The starting design was a nanobody modelled against an alpha/beta hydrolase from Bacteroidota. It sat with its framework and CDR residues against a helical surface of the target, while CDR3 reached across to neighbouring loops.

Target sequence: MKIIQHPSGDDFIAEIIGEGLIIQSEEEAKNLLMTIRFEGSDRLILYQKNITADFFDLSTKLAGNVLQHFSNFRAQLAIVGSFENIVSQSLQDFIYESNKGKRVYFAESLDEALKALS

Starting nanobody: QVQLVESGGGLAQAGGSLRLSCAASGRTFDIEVMAWFRQPPGKEREFVAAGYWSSGTTYYADSVKGRFTISRDNAKNTVYLQMNSLKPEDTAVYYCAARLPPRGGRTIGPTYWGQGTQVTVSS

Co-folded model of the target and the binder:
Amino acid sequence: MKIIQHPSGDDFIAEIIGEGLIIQSEEEAKNLLMTIRFEGSDRLILYQKNITADFFDLSTKLAGNVLQHFSNFRAQLAIVGSFENIVSQSLQDFIYESNKGKRVYFAESLDEALKALS
Amino acid sequence: QVQLVESGGGLAQAGGSLRLSCAASGRTFDIEVMAWFRQPPGKEREFVAAGYWSSGTTYYADSVKGRFTISRDNAKNTVYLQMNSLKPEDTAVYYCAARLPPRGGRTIGPTYWGQGTQVTVSS
């Protein structure tokens, strides 16, 4: 796992780079959040390919649980991936509502994610 | 400034136990959270455990959950890491870290690090 720091304001946005699944559980998401916060940032970018598919299945409650930890720490998350061809209506509705707020931002590019977290 | 001094490292056998201490001094009244990180040989520093000072909320890396326990002594401004059921993979330099509350309009405060204490677990 590698962390790319994108200067923004008085700190940075942390882009998480890695092979395979980085987030497979609520616990791994909490550990990553703690790591980034001790490195000096509360704003994270993750790639969809590095997150277990269970996150995107809302019935597992994984997304809700992970995002509650981010909210508790006033941390922001953007997820970069492809979200235009989602079959699940519940996921489509969740993404639509999420992108209107500040809980999590679903982005189609790194540039979009960086703008959303600025 | 906050100064952190780790102690309690050393050599242990697999299956054994060690207790690390991290004593904080200086402007300690503002410490929000204290944490342990470790750096295994040839690897990047990784998160081990954290404890929020006022709430008592704790967090653990999956690799140590159930084996390691973070605790504190408020009177001494000291945090401990009780390491049980040690494995050779726990061999690392262990660093204490403290984070202070954010300043200005920021959401994260400054972080201070100790010098580290070596833990070596032989098979």

All structures and binding outcomes here were computed, and none was checked by experiment. Residues are numbered sequentially along each chain, not by an antibody scheme.

The target's Phe38 was surrounded by the binder's Val33, Ala35, Phe37, Ala97, Arg99 and Thr111. Nearby, the binder's Phe47, Tyr52 and Tyr59 lay against target Met34. In CDR3, Arg106 formed a salt bridge with target Asp10, and Thr107 a hydrogen bond with target Asp42. Each candidate was made from the best design so far, the incumbent, and compared with it.

The first candidate carried Thr111Lys in CDR3. The threonine had rested against target Phe38 and hydrogen-bonded to its backbone. Predicted binding was weaker, and the starting design stayed. The candidate could not be placed reliably on the target, so the lysine's contacts were unknown. A long, charged side chain was plausibly a poor replacement for a short polar one beside an aromatic ring.

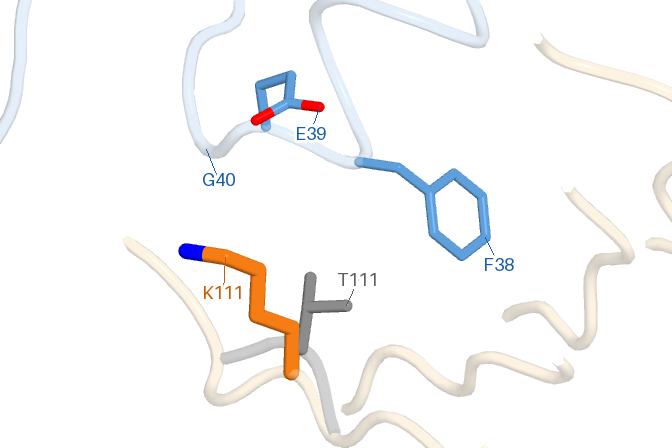
Thr111Lys laid onto the earlier pose, with the old side chain in gray, the new one in orange, and target Phe38, Glu39 and Gly40 in blue. Each close-up shows one of several predicted models, with close polar atoms joined by dashes; a bond that most other predictions lack is treated as absent in the text.

Tyr52Ala removed a CDR2 ring that had lain against target Met34 and Phe73. Predicted binding was about the same, and the incumbent was kept. The alanine made no consistent contact with the target, which suggested that the ring had contributed little overall. A residue can touch the target without doing much to hold it.

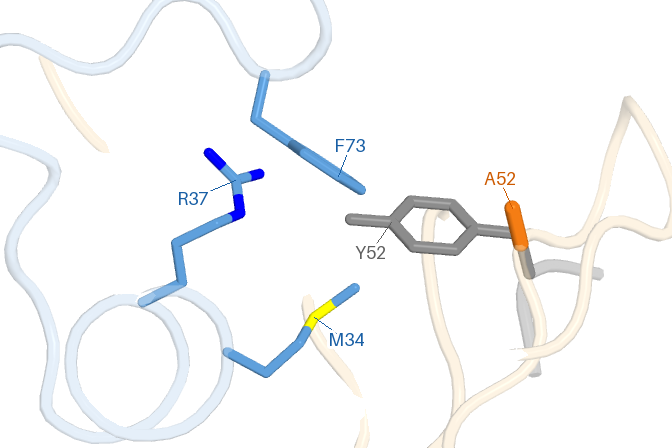
Tyr52Ala beside target Met34, Arg37 and Phe73.

In CDR3, Thr107Arg replaced the threonine that hydrogen-bonded to target Asp42. Predicted binding became far stronger, and this candidate took over as incumbent. The arginine formed a salt bridge with Asp42, packed against that residue and target Arg43, and hydrogen-bonded to target Gln76 and the backbone of Arg74. Its own backbone bonded to target Asp11. Length and positive charge probably let it reach partners unavailable to threonine, outweighing both the like charge of Arg43 and the loss of the salt bridge between binder Arg106 and target Asp10.

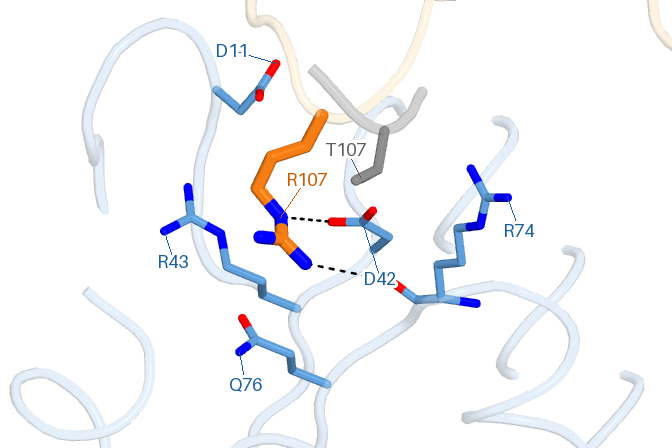
Thr107Arg among target Asp11, Asp42, Arg43, Arg74 and Gln76.

Next came Arg106Gln, at the adjacent position, where the arginine still leaned on target Asp10 and hydrogen-bonded to its backbone. The candidate was predicted to bind more weakly and was set aside. Glutamine kept the packing but not the hydrogen bond, and the backbone of binder Arg107 lost its bond to target Asp11. In this pose, Arg106 seemed to help hold its stretch of CDR3 against the acidic loop.

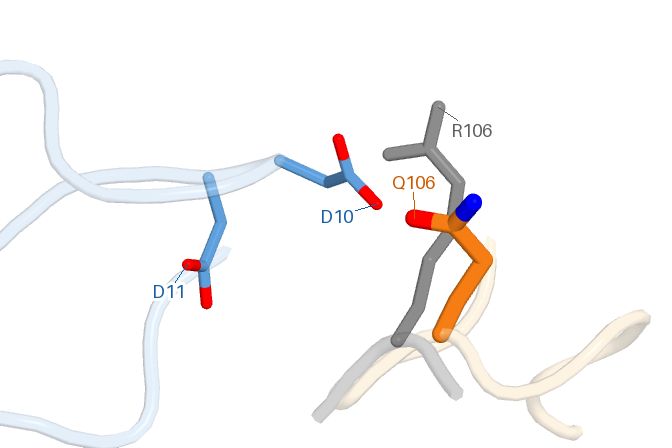
Arg106Gln beside target Asp10 and Asp11.

Another candidate combined Val33Asn in CDR1 with Arg106Trp. The valine had touched target Phe38, and the arginine had made its contacts with target Asp10. Together the substitutions weakened predicted binding, and neither was kept. Asn33 only grazed Phe38, while Trp106 lay on Asp10 without a hydrogen bond. Binder Arg107 lost its bond to target Asp11, and binder Tyr52 left target Met34. Binder Ile108 traded target Arg37 for Asp11, and binder Arg99 gained a bond to the Arg37 backbone. Either substitution could have caused the decline.

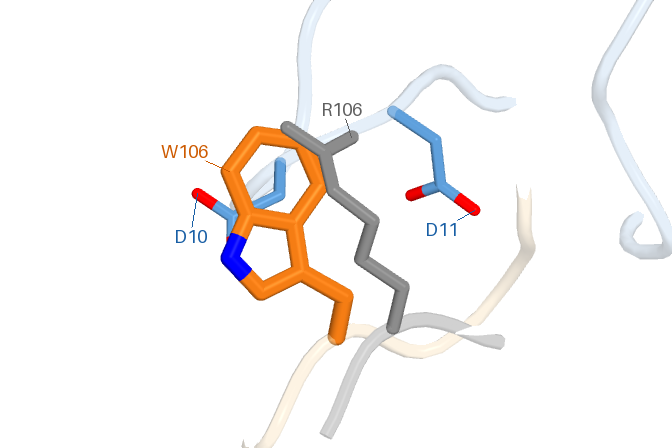
Arg106Trp beside target Asp10 and Asp11.

Arg106Phe, made alone, put an aromatic ring in place of the arginine that bonded to the backbone of target Asp10. Predicted binding was weaker, so the incumbent stood. The ring packed on Asp10 and binder Ile108 picked up target Asp42, but the bond from binder Arg107 to target Asp11 was again missing. Glutamine, tryptophan and phenylalanine had all kept the packing while the same hydrogen bonds disappeared, suggesting that those bonds were what mattered in this pose.

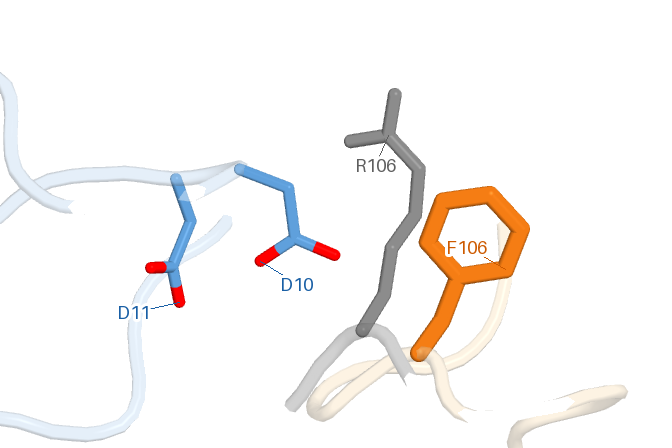
Arg106Phe next to target Asp10 and Asp11.

Ile108Leu moved the branch point of a CDR3 side chain that rested on target Arg37, Gly40 and Ser41. This left predicted binding essentially unchanged, and isoleucine was retained. Leucine kept those neighbours and added target Asp42, while binder Phe47 lost its contact with target Asn31 and binder Arg107 its bond to target Asp11. Gains and losses may have cancelled, and losing the Asp11 bond was evidently not always costly.

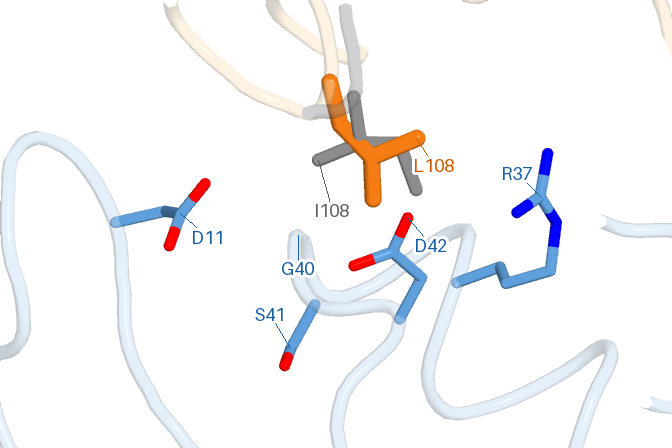
Ile108Leu with target Asp11, Arg37, Gly40, Ser41 and Asp42.

Arg107His exchanged the arginine that paired with target Asp42 and also reached Asp11, Arg43, Arg74 and Gln76. The result was far weaker predicted binding, and the arginine stayed. Histidine merely packed against Asp42. Being shorter and mostly uncharged at neutral pH, it probably could supply neither the salt bridge nor the more distant hydrogen bonds.

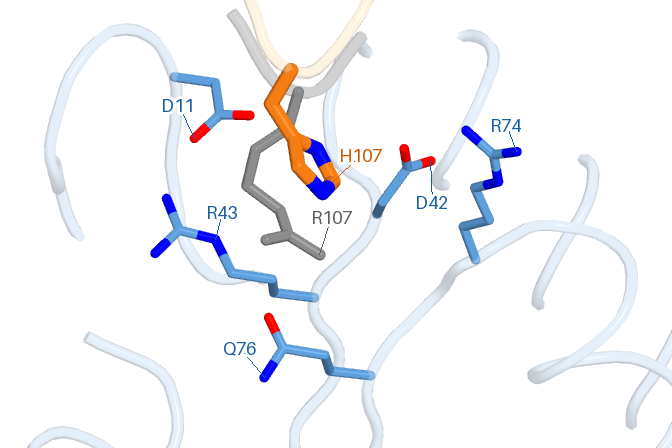
Arg107His among target Asp11, Asp42, Arg43, Arg74 and Gln76.

In CDR2, Tyr59Leu replaced a ring that in the incumbent lay against target Phe73. Binding was predicted to be weaker, and the substitution was dropped. Leucine touched target Lys30 and Met34 instead. Contact with that helix apparently did not make up for the lost pairing of aromatic rings in this pose.

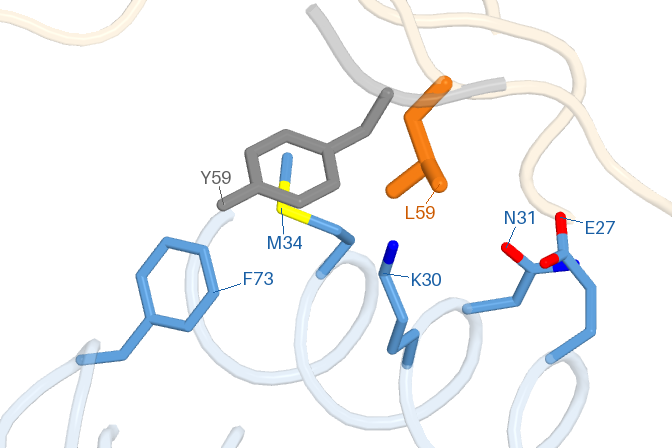
Tyr59Leu with target Glu27, Lys30, Asn31, Met34 and Phe73.

Ala50Met in CDR2 was then paired with Arg106Gln. The alanine had scarcely reached target Met34, whereas the arginine had packed on and hydrogen-bonded to target Asp10. Predicted binding was stronger, and both substitutions passed into the new incumbent. Met50 lay against target Met34 and Phe38, Gln106 had no lasting contact, and the nanobody shifted on the target. Binder Asp62 gained a salt bridge with target Lys30, the backbone of binder Ser63 bonded to target Glu27, and binder Arg99 bonded to the Phe38 backbone while moving away from target Arg37. Binder Tyr52 left Met34 and Phe73.

Because Arg106Gln alone had weakened predicted binding in the same background, methionine was the likely source of the gain. Its flexible, nonpolar chain probably filled space that alanine had left empty.

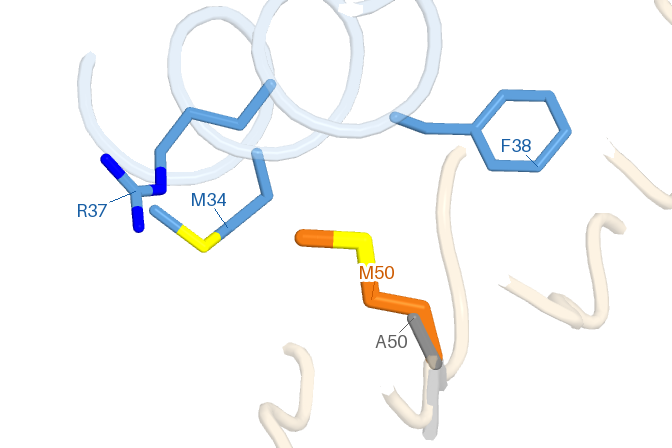
Ala50Met with target Met34, Arg37 and Phe38, the old binder laid onto the new pose.

Tyr59Asn put a small polar residue where the tyrosine now touched target Met34 and Phe73. There was no appreciable change in predicted binding, and the tyrosine was kept. Asparagine retained only the Met34 contact, so reaching Phe73 was not essential here. The contrast with leucine could have reflected either the side chain or the altered pose.

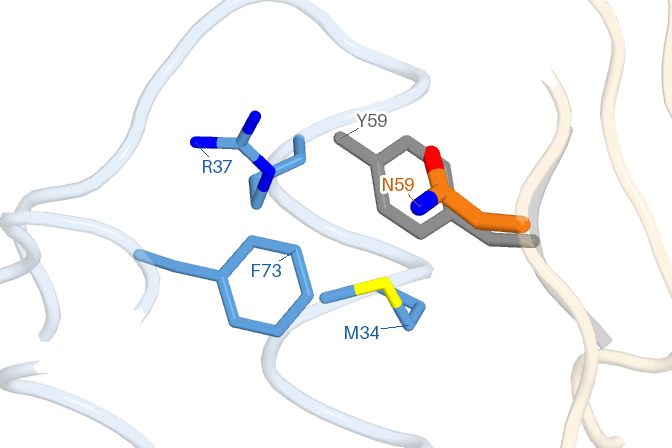
Tyr59Asn near target Met34, Arg37 and Phe73.

At the base of CDR3, Ala97Thr enlarged a residue that sat against target Phe38. Predicted binding was far weaker, and the incumbent remained. Threonine still touched Phe38, but the pose moved. Binder Arg99 came away from target Glu39 and Gly40, and binder Arg107 lost a bond to the backbone of target Gly9, although binder Ile108 gained contact with Gly40. There was probably too little room beside Phe38 for a branched side chain.

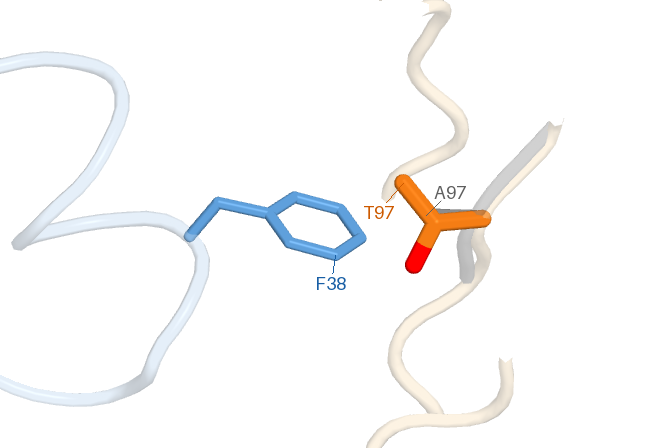
Ala97Thr beside target Phe38, the old binder laid onto the new pose.

Arg107Leu removed the charge from a residue that, in the incumbent's pose, hydrogen-bonded to the backbone of target Gly9. This candidate had weaker predicted binding and was not kept. Leucine rested on target Pro7, but its side chain could not donate a hydrogen bond. The position seemed to favor a long polar donor even after its partners had changed.

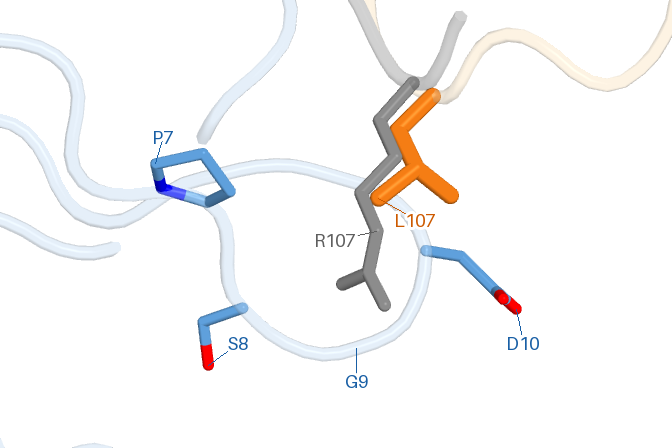
Arg107Leu along target Pro7, Ser8, Gly9 and Asp10.

Ile108Val shortened a CDR3 side chain that by now lay against target Phe12. Predicted binding strengthened, making this the incumbent. Valine kept Phe12 and also touched target Asp11, perhaps because the smaller residue let the two loops settle closer together.

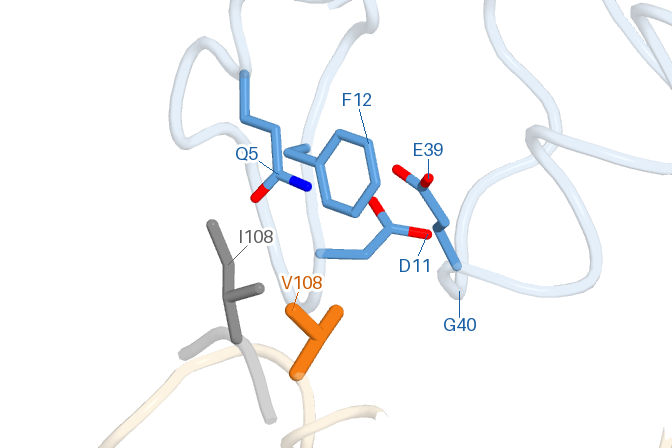
Ile108Val with target Gln5, Asp11, Phe12, Glu39 and Gly40.

In CDR1, Val33Ser placed a small hydroxyl-bearing residue where valine had packed against target Phe38. Stronger predicted binding followed, and the serine was carried forward. It hydrogen-bonded to target Arg37, and the pose shifted again. Binder Glu32 formed a salt bridge with Arg37, binder Phe37 reached target Met34, and the backbone of binder Phe47 bonded to target Asn31. Binder Ser63 lost its bond to target Glu27, and binder Arg99 lost its bond to Phe38 and its contact with target Gly40. Giving Arg37 polar partners was probably worth more than the contacts surrendered.

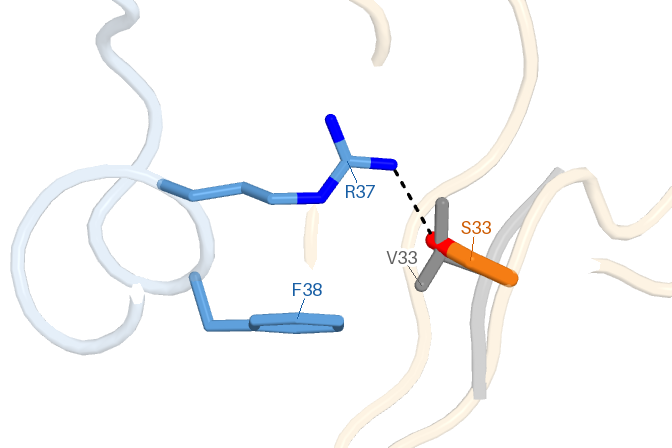
Val33Ser with target Arg37 and Phe38, the old binder laid onto the new pose.

Pro101Arg changed a CDR3 residue that had no regular contact with the target. The candidate was predicted to bind more strongly and became the incumbent. The arginine made no regular contact either, and binder Tyr52 stopped touching target Arg37. These contacts did not explain the gain.

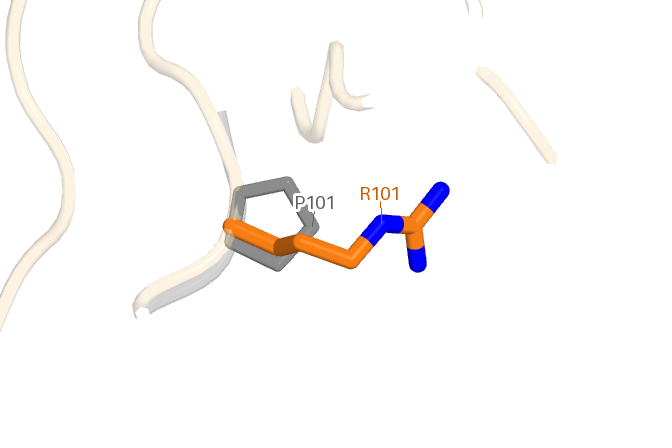
Pro101Arg, with no target residue near enough to be drawn.

Ser33Thr and Val108Ile together added a carbon at each of two positions. The serine had hydrogen-bonded to target Arg37, and the valine had rested on target Asp11. Predicted binding came out far weaker, and both were discarded. Thr33 lacked the bond to Arg37 and only brushed target Phe38, while Ile108 touched Asp11 and target Ser41. The binder also lost hydrogen bonds from Phe47 to target Asn31 and from Tyr59 to target His69, along with the packing of Met50 on Arg37, and its Lys65 came near the like charge of target Lys30. Extra bulk may have disturbed the fit, but the effects of the two substitutions could not be separated.

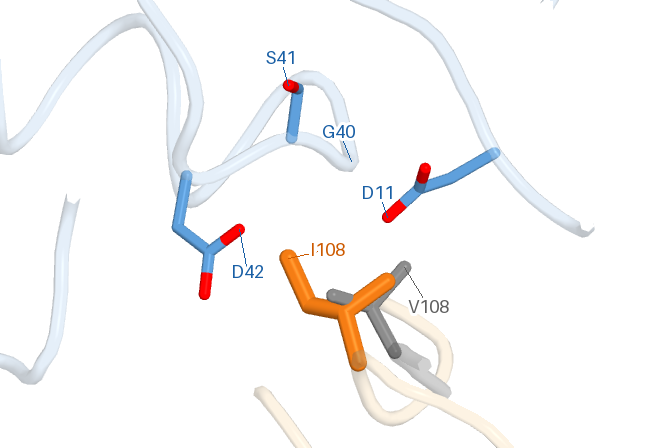
Val108Ile with target Asp11, Gly40, Ser41 and Asp42.

The best design overall thus carried Val33Ser, Ala50Met, Pro101Arg, Arg106Gln, Thr107Arg and Ile108Val. Its predicted binding was far stronger than that of the start, and its interface was modelled with confidence.

Final nanobody: QVQLVESGGGLAQAGGSLRLSCAASGRTFDIESMAWFRQPPGKEREFVAMGYWSSGTTYYADSVKGRFTISRDNAKNTVYLQMNSLKPEDTAVYYCAARLRPRGGQRVGPTYWGQGTQVTVSS

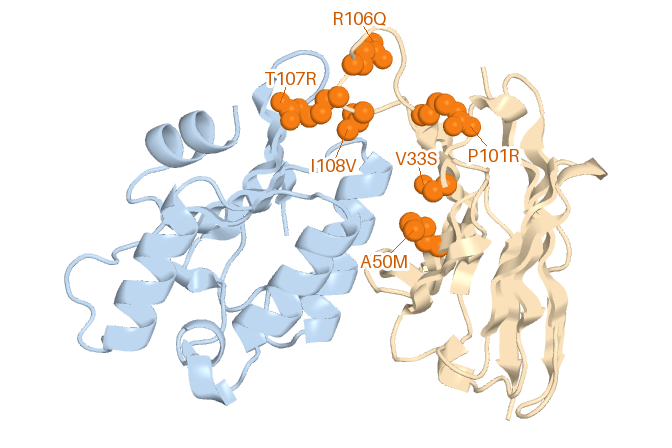
The whole final complex, with the target in pale blue, the binder in pale orange, and side chains that differ from the start as orange spheres.

The predictions favored a binder that enclosed target Phe38, here with Ala35, Phe37, Met50, Ala97, Arg99, Thr111 and Trp113, and covered target Met34 with the rings of Phe37, Phe47 and Tyr59. In this core they preferred a long nonpolar side chain at binder position 50, a very small one at 97, and a hydrogen-bonding threonine at 111. Around it they favored serine at 33 to join Glu32 in engaging target Arg37, a compact valine at 108, and arginine at 107, which ended in a salt bridge with target Asp11. Arginine at 101 was favored for no evident reason, while the ring at 52 was dispensable when tested.

The substitutions to avoid, by these predictions, were added bulk at binder position 97, lysine at 111, histidine or leucine at 107, leucine at 59, and enlarging 33 and 108 together. Replacing Arg106 was disfavored except when glutamine came with Met50, so each preference was best read in the pose where it arose.